# A minibinder at the strand edge of a CpXC domain-containing protein

The starting design is a 71-residue minibinder that pairs its first strand with a strand of its target, a CpXC domain-containing protein, and rests its first helix alongside. Every structure and binding outcome here is computed rather than measured.

Target: MKSRLVPVRCPVCGYSTMLKKETYVVASFDGHLKEQLFSGEYFRFHCPRCHSDSTYAHPMLYYDAQKRFVVMLNEKEQETSFQPDILCVQVHTSEDFAEHLHILEDDLLPAQILAIKRPLQQRYPNAEIRYDCRENDVLWFVCQMEDAATMVGVKTAGLGLHSRNPGVL

Starting design: MTLKELIKLVKKYGKLLEEASDDYSGEFFTEVTFYFKNGKIIKIELSIDGGNEETDKLLDKFDEEVEKFLK

Residues numbered above 100 belong to the target; all others named here belong to the binder. Binder residues 29 to 36 form backbone hydrogen bonds with G153, M151, A149 and D147. The helix covers W140 and M151, while K11 and E31 form salt bridges with D132 and R123, respectively. Each mutant is made from, and compared with, the best design so far, called the baseline.

## The loop, first helix and adjoining strand

How does the F28S, T30V mutant fare against the starting design?

It is predicted to fare worse. In the loop, F28 nestles against L120, R123, V152 and V154, whereas serine only grazes G153 and K155. V30 keeps threonine's contacts, so the missing ring is the likelier cause.

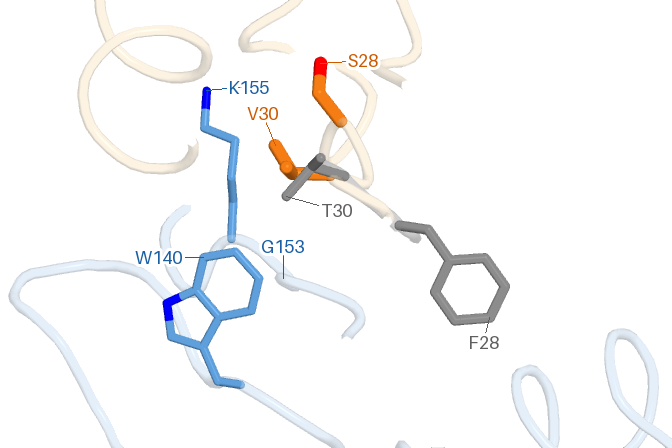
F28S and T30V near target W140, G153 and K155, with old side chains gray, new ones orange and target residues blue. Here and below, any dashes link polar atoms that lie close in one sampled model; some don't hold up in repeat predictions, and the text doesn't count them.

What is the expected outcome of E18L with T30V?

Binding likely improves, and this becomes the baseline. On the helix, E18 forms a salt bridge with K155 but sits near the negative D137. Leucine removes that like-charge pairing and lies against V138 and K155, while V30 adds packing against G153. Nonpolar side chains seem to suit this patch, though neither edit is tested alone.

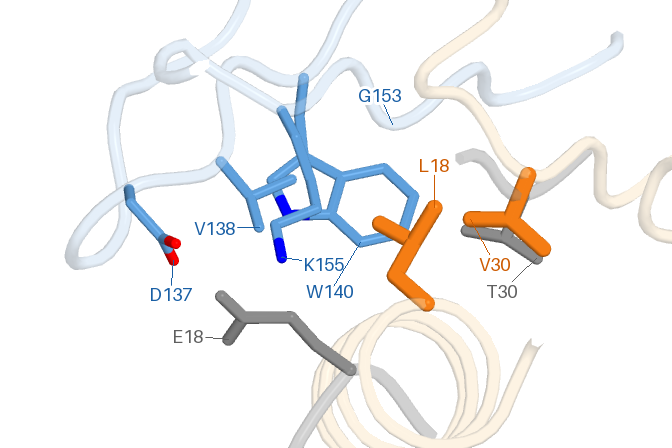
E18L and T30V beside target D137, V138, W140 and K155.

What verdict does V10S with K15E earn?

Favourable: predicted binding goes up, and both helix edits are kept. Serine loosens valine's contact with M151, but E15 hydrogen-bonds to N136 and leans on V138, where lysine only brushed N136. Those gains may outweigh the loss.

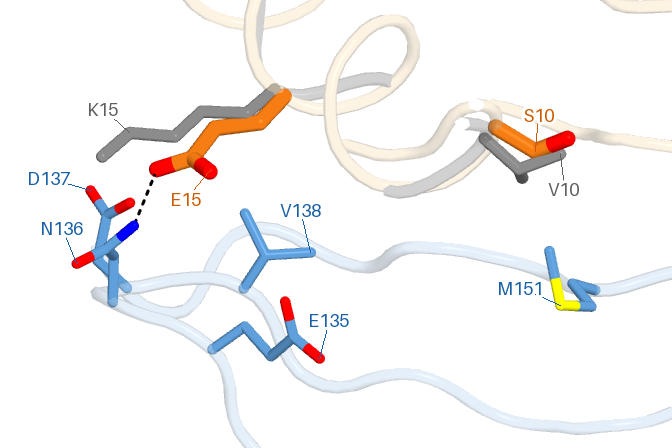
V10S and K15E with target N136, V138 and M151.

Does E19D with F34M cost any binding?

Yes, predicted binding drops. On the helix, D19 turns a faint contact with K155 into a salt bridge but approaches the like-charged D137. On the strand, M34 keeps phenylalanine's contacts with A149 and M151. Repulsion or the lost ring could be responsible.

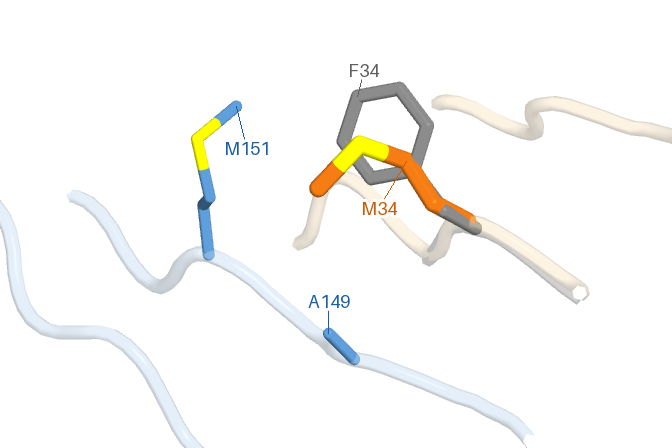
F34M beside target A149 and M151.

Does E15P with E19D give the target a stronger partner?

No, a far weaker one is predicted. D19 again pairs with K155, but P15 loses the hydrogen bond to N136, retaining only contact with V138. Proline lacks a backbone amide hydrogen and may also distort the helix.

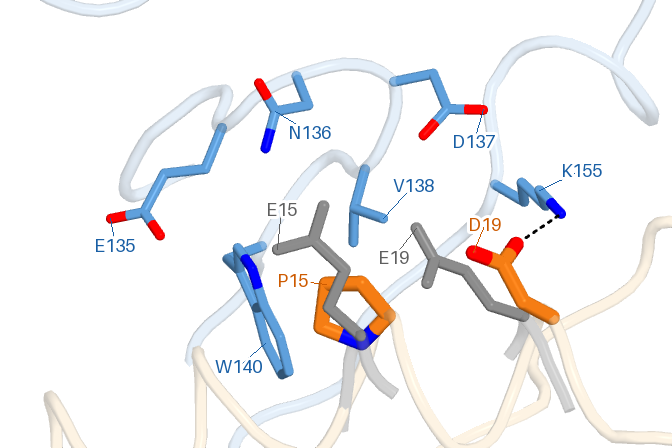
E15P and E19D near target N136, V138 and K155.

## The paired strand and its neighbours

What happens to binding with V30Q and F36L?

It is predicted to get much weaker. In the baseline, V30 sits against W140 and G153, and F36 covers D147 to A149. The mutant cannot be placed reliably on the target, so its contacts offer no explanation.

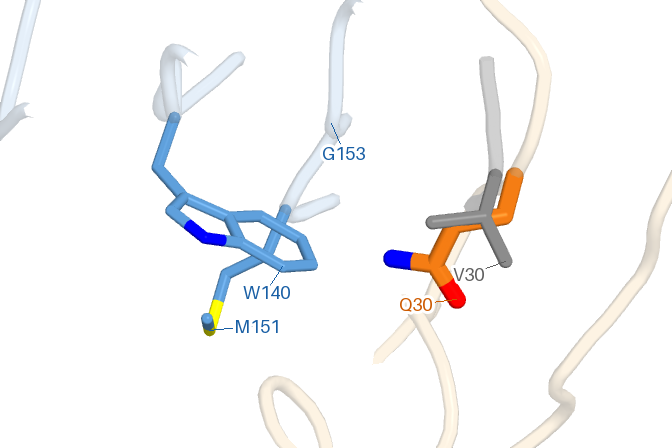
V30Q with target W140, M151 and G153.

How does the E15K, F28N mutant compare with the baseline?

It is predicted to fare about equally. K15 trades the N136 hydrogen bond for a salt bridge with D137, perhaps an even exchange. Asparagine loses F28's backbone bond to K155. In this baseline F29 holds much of the surface F28 originally covered, which may make the ring at 28 dispensable.

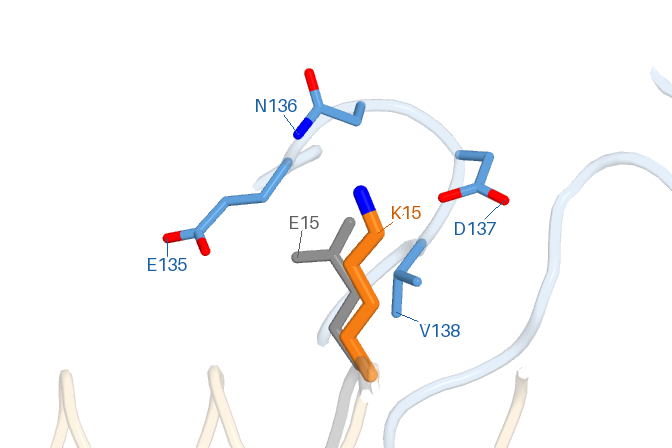
E15K near target E135, N136 and D137.

What outcome is expected from E31L with Y35H?

Binding is likely much impaired. Leucine touches Y124, T150 and V152 but cannot reproduce glutamate's salt bridge with R123 or hydrogen bond to Y124. Further along the strand, histidine loses tyrosine's close fit with A148. A new bridge from binder D49 to R123 apparently fails to compensate.

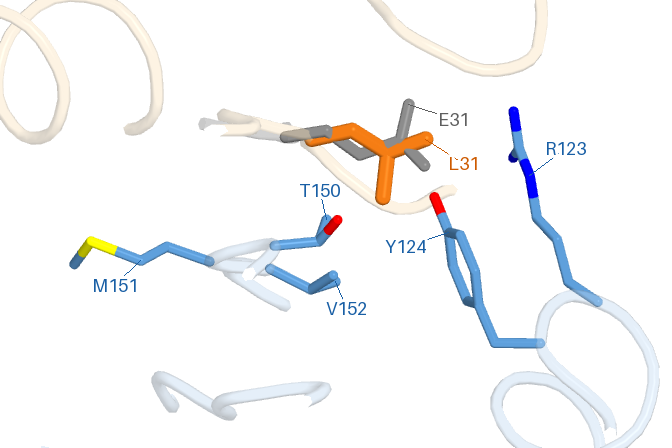
E31L among target R123, Y124, T150 and V152.

What is the verdict on F29Y with Y35K?

Neutral: predicted binding is flat, and the baseline stays. Y29 keeps the loop against R123, V152 and V154 and adds a hydrogen bond to R123, while K35 largely releases A148. Either the effects cancel or both are small.

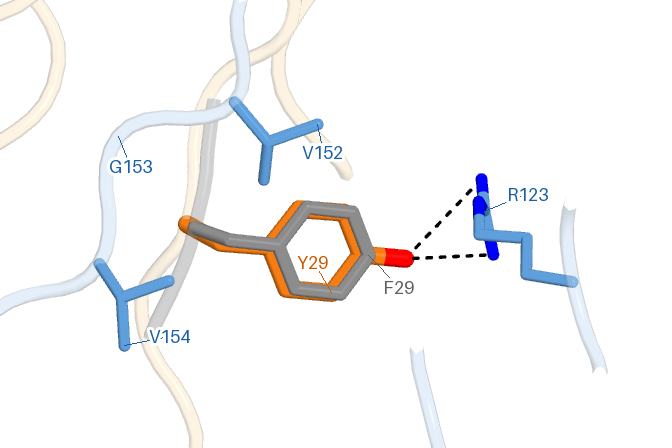
F29Y beside target R123, V152 and V154.

Is there a binding cost to E31K with F34W?

Yes, a large loss is predicted. Lysine reverses the charge at 31 and loses the bonds to R123 and Y124. W34 retains phenylalanine's contacts and adds packing against A149. Charge reversal is the likelier cause, although tryptophan's bulk may contribute.

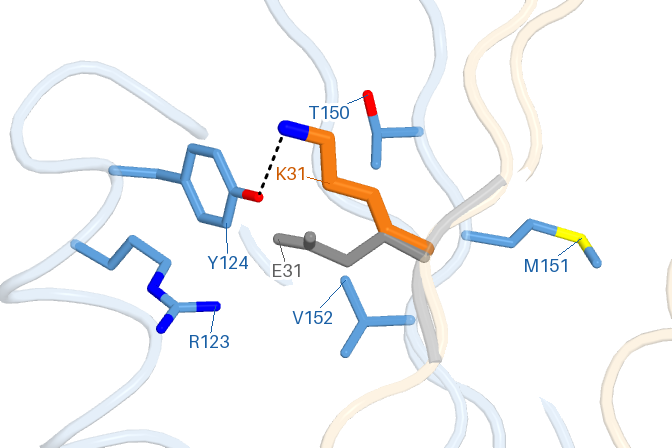
E31K with target R123, Y124 and T150.

Would F34Y with F36K make a stronger partner?

No, the modelled partner is weaker. Y34 preserves the contacts with A149 and M151. K36 keeps the backbone bond to D147 but no longer covers D147 to A149, suggesting that the flat ring adds something beyond strand pairing.

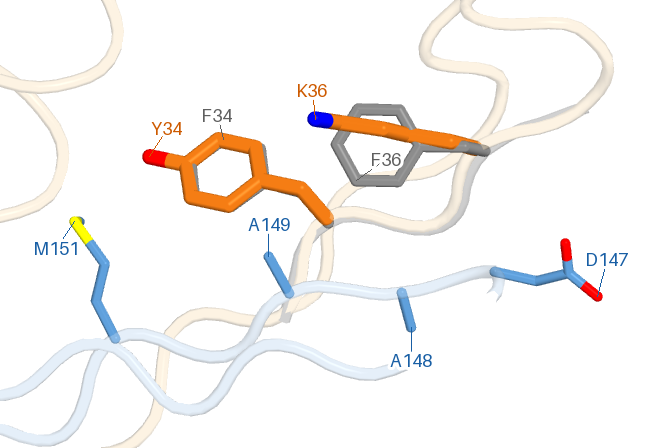
F34Y and F36K along target D147, A148, A149 and M151.

What happens if the edits are G14Y and F36V?

Predicted binding weakens sharply. Glycine hardly reaches W140, whereas Y14 presses on it and V138. However, K11 loses D132 and M151, and L18 loses V138, so tyrosine may crowd the helix. V36 also gives up phenylalanine's packing, keeping only the backbone bond.

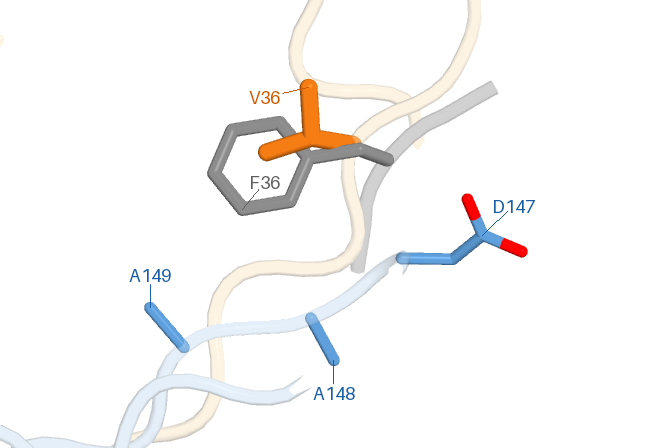
F36V beside target D147, A148 and A149.

## The helices, loop and supporting fold

How does the E15P, L18V mutant fare?

Far worse, by prediction. P15 loses glutamate's hold on N136 and V138, and the shorter V18 no longer reaches V138. As with the earlier proline mutant, helix distortion is plausible.

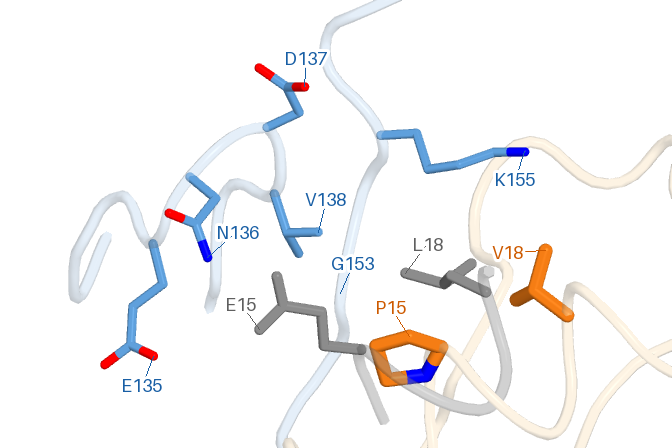
E15P and L18V near target N136, V138 and K155.

What should be expected from I7V with F28L?

Binding is likely comparable, and neither edit is kept. On the helix, V7 still meets M151. L28 loses the backbone bond to K155, again suggesting that this baseline depends little on position 28.

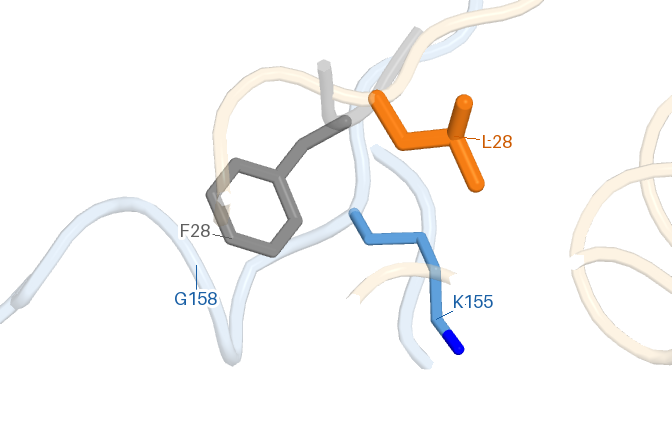
F28L near target K155 and G158.

What verdict fits L46I with L59K?

Favourable: computed binding rises, and both edits join the baseline. Position 46 lies in the second strand and 59 in the second helix. Neither makes lasting contact with the target before or after, so the contacts do not explain the gain.

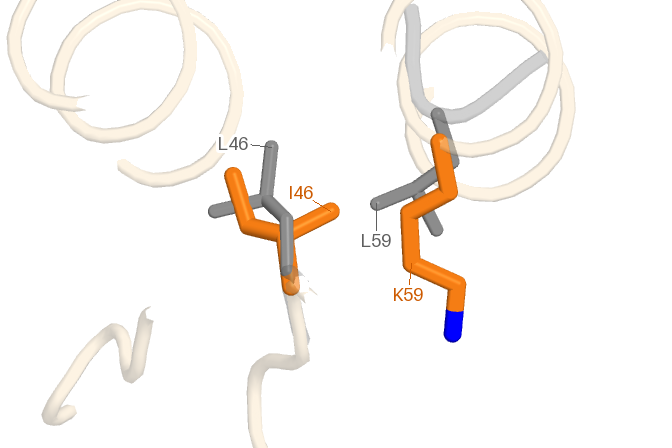
L46I and L59K, with no target residue near enough to draw.

Does E19K with S25L cost any binding?

No, predicted binding holds, and the baseline is unchanged. Helix position 19 only skims K155 with either charge. In the loop, L25 brushes G158 where serine had no stable contact. Both seem peripheral in this mutant.

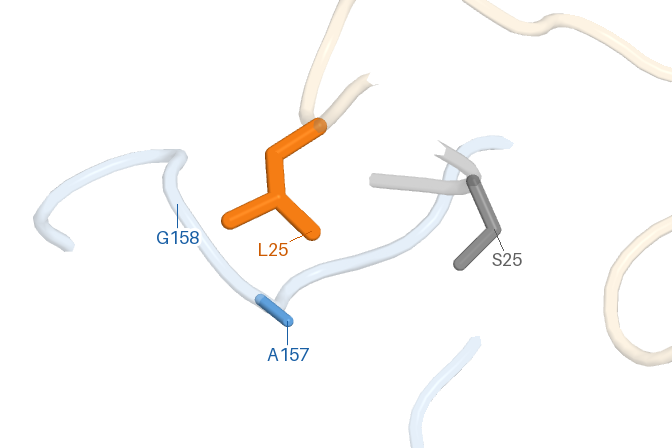
S25L near target A157 and G158.

## The whole interface

The best design carries V10S, K15E, E18L, T30V, L46I and L59K, and is predicted to bind far better than the start, with a confidently modelled interface.

Final design: MTLKELIKLSKKYGELLLEASDDYSGEFFVEVTFYFKNGKIIKIEISIDGGNEETDKLKDKFDEEVEKFLK

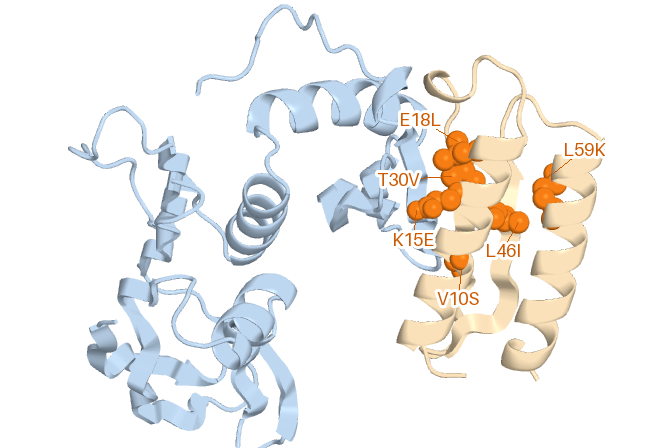
The final complex, with the target pale blue, the binder pale orange and the edited side chains as orange spheres.

The predictions favor a binder strand paired along target D147 to G153, with valine at 30 against W140, glutamate at 31 for R123 and Y124, and phenylalanines at 34 and 36. An aromatic ring at 29 covers V152 and V154, after which position 28 tolerates change. On the helix, they favor an aliphatic residue at 7 against M151, lysine at 11 for D132, a side chain at 15 that can bond to N136 or D137, and leucine at 18 against V138.

They disfavor proline at 15, leucine or lysine at 31, and removing the ring at 36. Because every mutant pairs two edits, these single-position preferences remain inferences.